Side-chain changes in a minibinder against a DUF559 protein

A histidine near the target's N terminus stood out in the binding site, with the binder's first strand and the following loop gathered around it. The target was a DUF559 domain-containing protein from Micromonospora, and its partner was a 63-residue minibinder. All structures and binding effects described here were computed, not measured.

Target sequence: MIVHQLTIAPDQVGLVQGIMATGSLRTLTDLLLREERYPAICLLDSALSRGLVSGEDLLRIPGLIRGRRGAVAARGYLAEADGRAQSPLETRTRLRCVDGKVPPDALQLAVRDDDGYLLGVGDLGWRGPKVIAEADGRGAHDSPQAVFADRRRQNRLVNAGWTVLRFTWADTLHPEYIPWTVREAIGAVRSAR

Starting binder sequence: SMTINYTKTDDSRATPAEVAQLLALALLSREMTGGDPEETEKAFDRATEGLKDEGITASLTVN

Predicted structure:
């Protein structure tokens, strides 16, 4: 047999995303029918966030999957999708919280001081107890300036009375750690009054 | 980078539609796994399993 190759170099991702836009809905639909919940919702959130599909496109998916194997689960995934998640790590962190019965009440939560100045945007937020959870991925490749700015942003949030939690990909592999940590933070705030 | 290796039962090259499908499956597999090489390659294998019935066998290498 003759083996053929297709290579996607890092600088070619934009071109390949353009190709995906012409056929992405069919391919996305086929994957949704075959994947488990966490990967499937990561896929949906990423496709929405990157603009590979629109919310309007997702409305067509129920018709495309009708009567196909896996359709019931896939309809559930569509209902849980949220394009505000900016990475698979954010999605997985959210789902662990949902499964652990401590769903965030906001994604991409803008935190402002008393004068309306933006202090920062948290990945997941619990407004009442003033808790933020951050999906902390890929920091090893950030510029020194980006790391520096992130630390100052975190200090502003903490000084404004927010508890800031940071979770890694490895943390999302455990079903209980993230929700337990969030509940402890919420409980600590309530105990401190 | 990612490299898709594929064979067709008649040794022909993938049609433009088949190329688009293989490329989309590779990129979507990467999105599903957060870019982890081993998990991305496994996800691609699952996503392309059905193509064997159409005479296409494919695998992905993530570098």
């Amino acid at each position: 047999m003759i083996v053929h190759q297709l290579t996607i170099a890092p600088d070619q991702v934009g071109l390949v995303q353009g190709i995906m836009a012409t056929g992405s809905l069919r391919t996305l639909t086929d994957l949704l029918l075959r994947e488990e919940r966490y990967p499937a919702i990561c896929l949906l959130d990423s496709a929405l966030s990157r603009g590979l599909v629109s919310g309007e496109d997702l409305l067509r998916i129920p018709g495309l999957i009708r009567g196909r194997r896996g359709a019931v689960a896939a309809r559930g995934y569509l209902a849980e999708a949220d394009g505000r998640a900016q990475s698979p790590l954010e999605t997985r962190t959210r789902l662990r919280c949902v499964d652990g019965k401590v769903p965030p009440d906001a994604l991409q939560l803008a935190v402002r001081d008393d004068d309306g100045y933006l202090l920062g945007v948290g990945d997941l937020g619990w407004r009442g107890p003033k808790v933020i959870a951050e999906a902390d991925g890929r920091g090893a490749h950030d510029s020194p300036q980006a790391v520096f700015a992130d630390r100052r942003r975190q200090n502003r949030l903490v000084n404004a009375g927010w508890t800031v939690l940071r979770f890694t990909w490895a943390d999302t592999l455990h079903p209980e750690y993230i929700p337990w940590t969030v509940r402890e933070a919420i409980g600590a705030v309530r105990s401190a009054r | 980078s990612m490299t898709i290796n594929y064979t067709k039962t008649d040794d022909s090259r993938a049609t433009p539609a088949e190329v688009a499908q293989l490329l989309a499956l590779a990129l979507l597999s990467r999105e599903m796994t957060g870019g982890d090489p081993e998990e991305t390659e496994k996800a691609f294998d699952r996503a392309t399993e059905g193509l064997k019935d159409e005479g296409i066998t494919a695998s992905l290498t993530v570098n």

At the start, binder M2, I4 and Y6 made backbone hydrogen bonds with target I8, L6 and H4, pairing two strands. The binder's first helix lay across a largely nonpolar surface that included target M20, L31 and L43. Binder E31 and R46 formed salt bridges with target R50 and E35, respectively. Each round was built on, and compared with, the best design so far, called the baseline.

Round 1. A24->R, in the binder's first helix, gave a large predicted gain. Alanine had only rested against target T27. Arginine reached target M20 and G23 as well and hydrogen-bonded to T22 and the I19 backbone, while binder Q21 gained a hydrogen bond to target T27. A long side chain ending in hydrogen-bond donors probably suited this partly polar patch. The variant became the baseline.

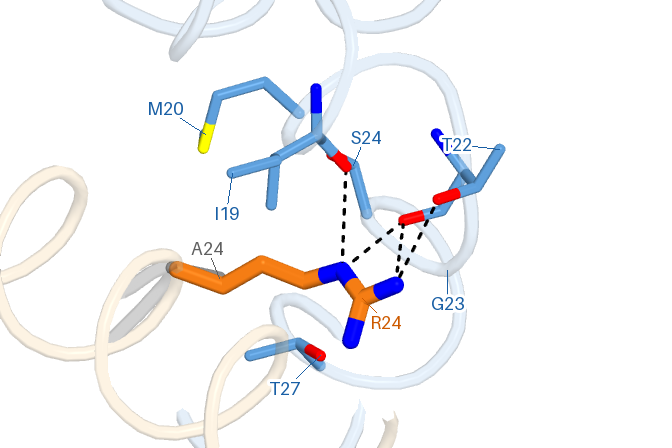
A24->R near target I19, M20, T22, G23 and T27, with the old side chain gray, the new one orange and target residues blue. Each close-up shows one of several predicted models, with close polar atoms joined by dashes; some don't hold up in repeat predictions, and the text doesn't count them.

Round 2. With L28->M, one helical turn further along, predicted binding was improved. Methionine kept leucine's contacts with target T27, L31 and L43, gave up target M20, and added target S24 and L28. Binder L23 also reached target V16, and binder R24 hydrogen-bonded to target T27. The flexible, unbranched chain may have fitted this surface more closely. M28 was carried forward.

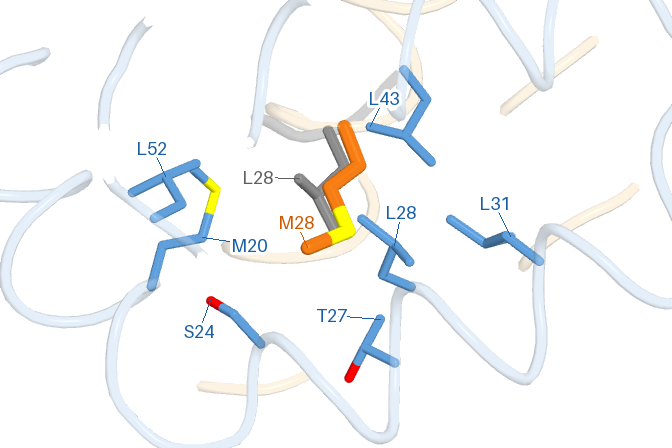
Binder L28->M among target M20, S24, T27, L28, L31 and L43.

Round 3. R13->Q, in the loop after the binder's first strand, left predicted binding essentially unchanged. Both side chains lay against target H4, suggesting that this contact did not need a positive charge. The baseline kept R13.

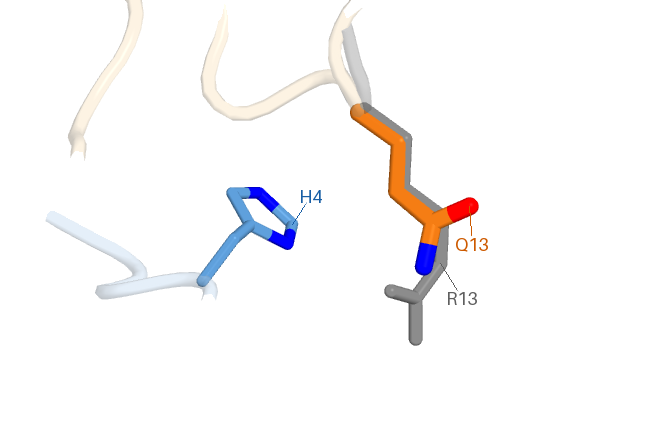
R13->Q beside target H4.

Round 4. I4->V and Y6->F, both in the binder's first strand, together scored about level with the baseline. Strand pairing and packing against target H4 and L6 survived. Binder D11, S12 and R13 lost their contacts with target H4, while binder L23 gained one with target L6. Neither mutation was kept.

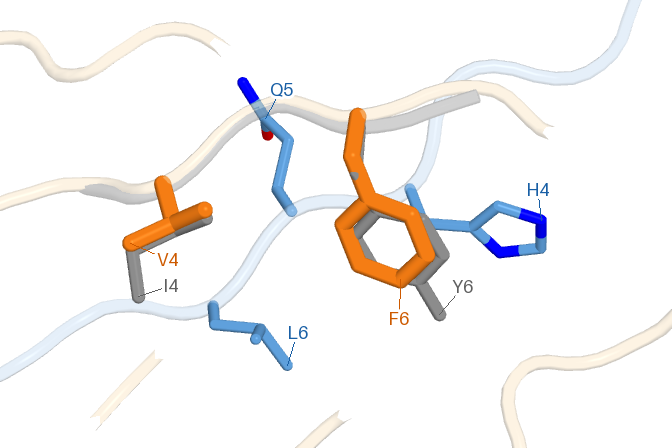
I4->V and Y6->F along target H4, Q5 and L6.

Round 5. S1->M, at the binder's N terminus, made no appreciable difference to predicted binding. Serine had touched target P10, whereas methionine touched target T7. Chain ends are often mobile, which may be why the exchange mattered little. The baseline stood.

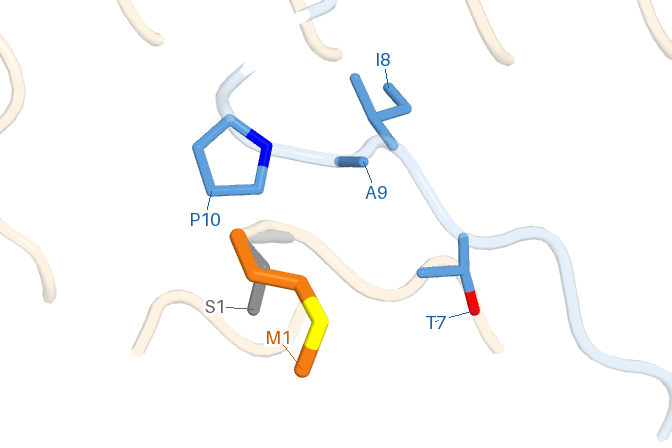
S1->M near target T7, I8, A9 and P10.

Round 6. N5->F in the binder's first strand and Q21->M in its first helix were jointly computed to be unfavorable. Phenylalanine replaced a hydrogen bond to target Q5 with packing against target V3 and Q5. Methionine lost the hydrogen bond to target T27 and found no lasting contact. Either missing bond could have contributed, and both mutations were dropped.

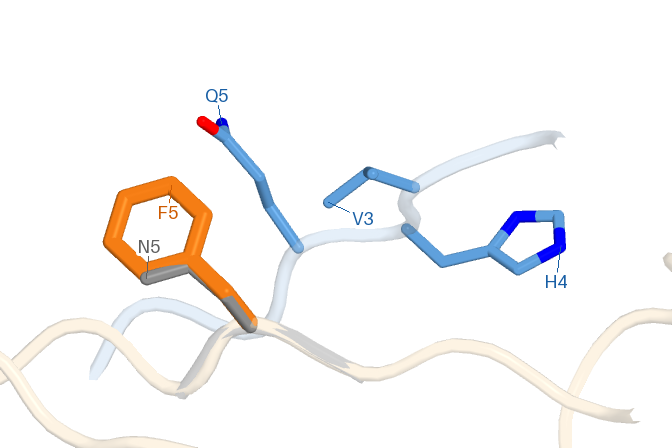
N5->F beside target V3, H4 and Q5.

Round 7. A variant carrying V19->K and R24->E in the binder's first helix was predicted to bind worse. Lysine touched target L6, as valine had. Glutamate retained contact with target M20 and a hydrogen bond to T27, but lost G23 and the T22 backbone. Binder Q21 also let go of target T27. Glutamate cannot donate a hydrogen bond to a backbone carbonyl, a plausible cost, although its effect was not separated from lysine's. The pair was not retained.

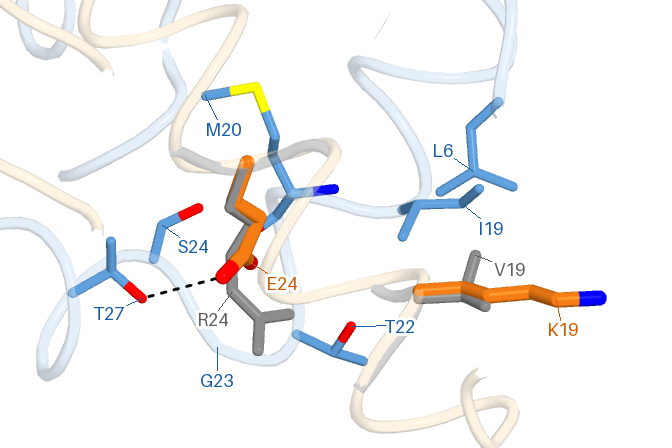
V19->K and R24->E with target L6, M20, T22, G23 and T27.

Round 8. M32->F, near the end of the binder's first helix, produced a large predicted loss. Methionine had nestled against target E35, P39 and L43. With phenylalanine, the complex could not be modelled reliably, so its contacts were unknown. A rigid ring may not have fitted where a flexible chain did. M32 stayed.

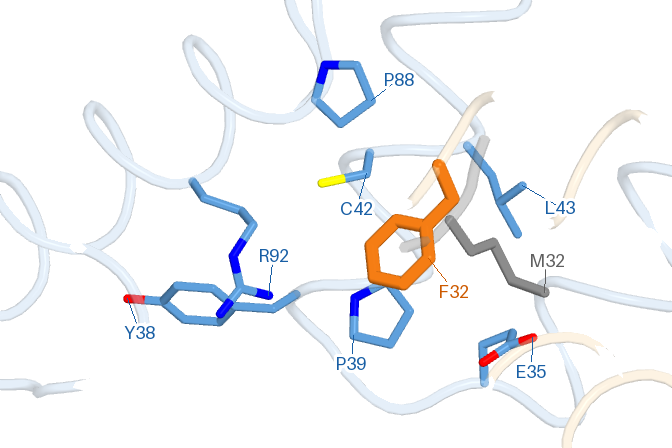
M32->F near target E35, P39, C42 and L43.

Round 9. After L27->S in the binder's first helix, predicted binding was about the same. Leucine had contacted target I8, V16, Q17 and M20, while serine reached only M20, and binder L23 lost target V16. The contacts did not explain why so much packing could be spared. The baseline retained L27.

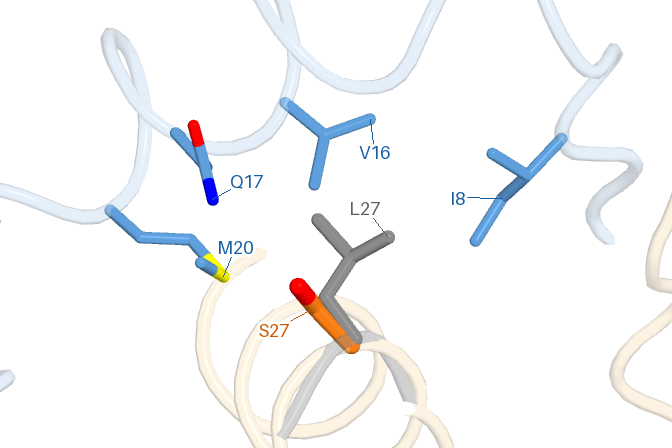
L27->S facing target I8, V16, Q17 and M20.

Round 10. L25->K, in the same helix, scored below the baseline. Leucine had covered target T27 and L31, but lysine only grazed T27. Binder Q21 lost its hydrogen bond to target T27, and binder L23 shifted from target V16 to I19. A charged side chain was probably a poor match for this greasy spot, and the mutation was set aside.

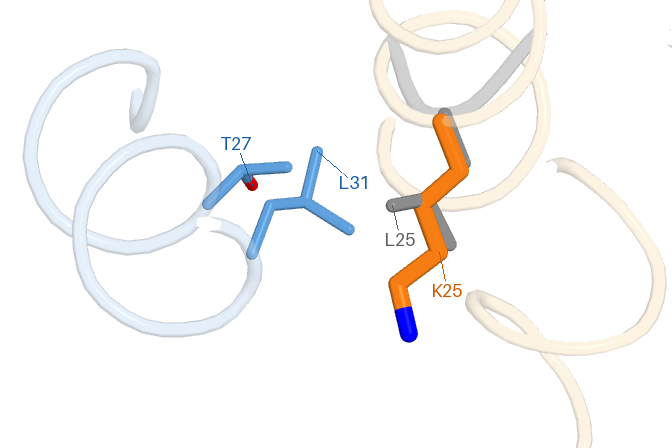
L25->K beside target T27 and L31.

Round 11. Combining M28->Y in the binder's first helix with A43->H in its second sharply reduced predicted binding. Methionine had sat among target S24, T27, L28, L31 and L43, while alanine had made no persistent target contact. No dependable arrangement of the complex emerged. Either larger side chain might have caused crowding, and neither was carried forward.

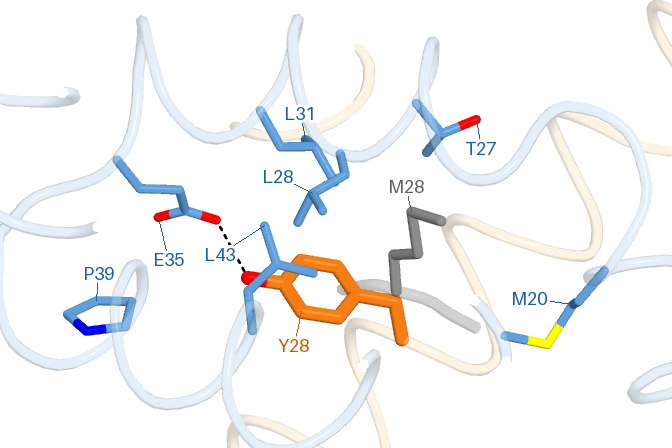
M28->Y near target M20, T27, L28, L31 and L43.

Round 12. The binder mutation A43->S, made alone, was computed to be unfavorable. Neither residue consistently touched the target, so interface contacts offered no explanation. Alanine favors helices more than serine or histidine does, and it may have supported the binder's own fold. A43 remained.

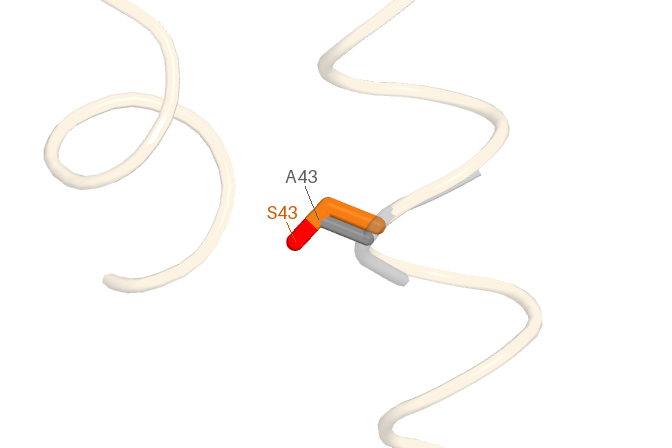
Binder A43->S, with no target residue close enough to be drawn.

Round 13. I4->L in the binder's first strand, together with R46->M in its second helix, scored far below the baseline. Leucine preserved the pairing and packing with target L6, although binder V19 and L22 lost contact with that residue amid other shifts nearby. Methionine only brushed target R34, losing the backbone hydrogen bond there and the salt bridge to target E35. Both regions may have contributed, and the pair was discarded.

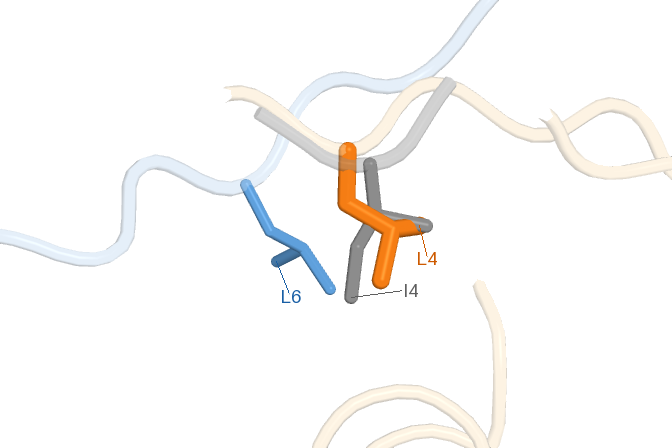
I4->L against target L6.

Round 14. With V19->E and E31->D in its first helix, the binder was predicted to bind better. Glutamate at position 19 still touched target L6. The shorter aspartate kept the salt bridge to target R50 and the packing against S46, but not the hydrogen bond to S46. Binder S1 and L23 lost target P10 and V16, respectively. These contacts did not account for the gain, and neither mutation could be credited alone. Both entered the baseline.

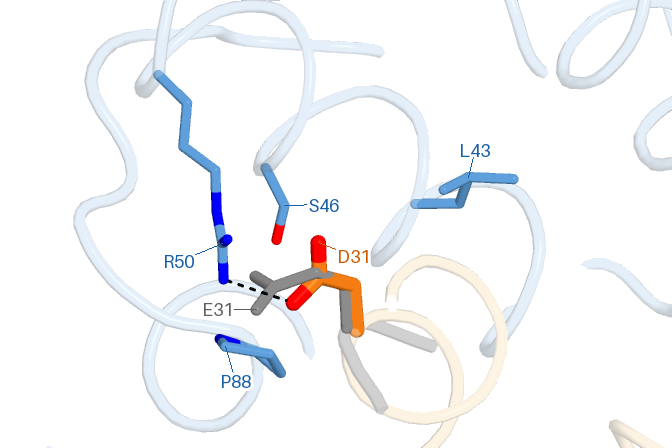
E31->D near target L43, S46, R50 and P88.

Round 15. T7->F, in the binder's first strand, was computed to be roughly neutral. The ring kept threonine's contact with target M1 but not V3, and binder D11 lost its hydrogen bond to target H4. Meanwhile, binder R24 reached target S24, and binder L27 reached target V13 and Q17, perhaps offsetting those losses. The baseline kept threonine.

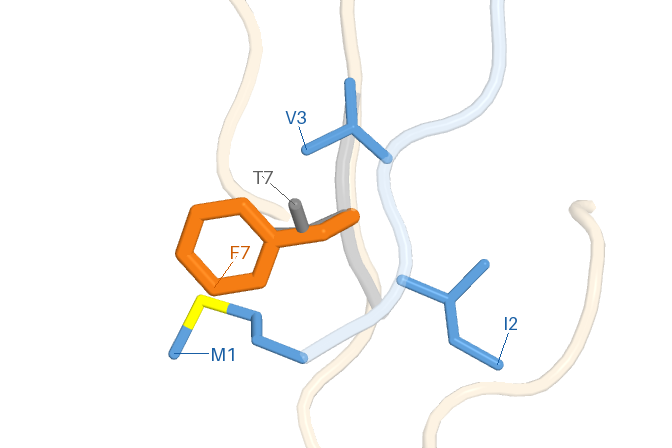
Binder T7->F beside target M1, I2 and V3.

Round 16. D36->Q, in the loop between the binder's helices, brought a predicted gain. Aspartate had made no stable contact with the target, whereas glutamine lay against target W169. Its extra length and neutral amide probably suited the aromatic ring better than a short, charged side chain did. Q36 was kept.

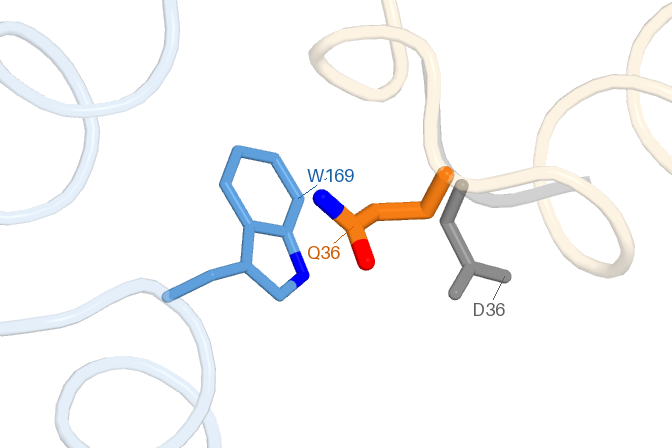
D36->Q beside target W169.

Round 17. R46->Q, in the binder's second helix, reduced predicted binding. The backbone hydrogen bond to target R34 persisted, but the salt bridge to target E35 disappeared. This single mutation suggested that the charge pair mattered, consistent with round 13, where methionine also removed it. The baseline retained R46.

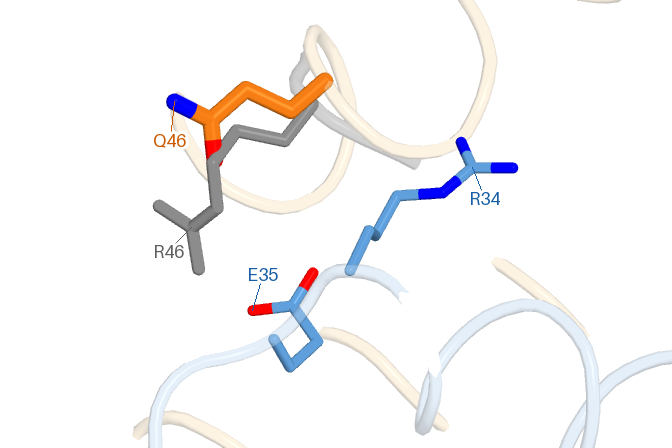
R46->Q near target R34 and E35.

The best design overall came from round 16 and carried V19->E, A24->R, L28->M, E31->D and D36->Q. It scored far above the starting design, and its interface was modelled with confidence.

Final binder sequence: SMTINYTKTDDSRATPAEEAQLLRLALMSRDMTGGQPEETEKAFDRATEGLKDEGITASLTVN

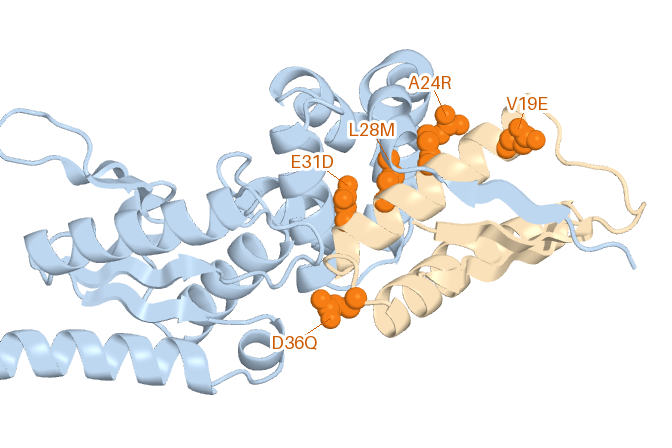
The final complex, with the target pale blue, the binder pale orange and the side chains that differ from the start as orange spheres.

For this target, the predictions favored a binder that paired a strand with target H4 to I8 and laid a helix across the neighboring nonpolar surface. On that helix, they favored arginine at position 24 near target M20, G23 and T27, leucine at 25 against target T27 and L31, and flexible methionines at 28 and 32 around target L43. Beyond it, they preferred glutamine at binder position 36 against target W169 and arginine at 46 opposite target E35. Binder D31, facing target R50, and binder E19 were favored as a pair.

Binder positions 1, 7, 13 and 27 tolerated the substitutions tried, as did positions 4 and 6 with valine and phenylalanine together. The predictions argued against phenylalanine at binder position 32, lysine at 25, serine at 43 and removing the positive charge at 46. They also disfavored N5->F with Q21->M, V19->K with R24->E, M28->Y with A43->H, and I4->L with R46->M, though those warnings applied to the combinations rather than to each mutation alone.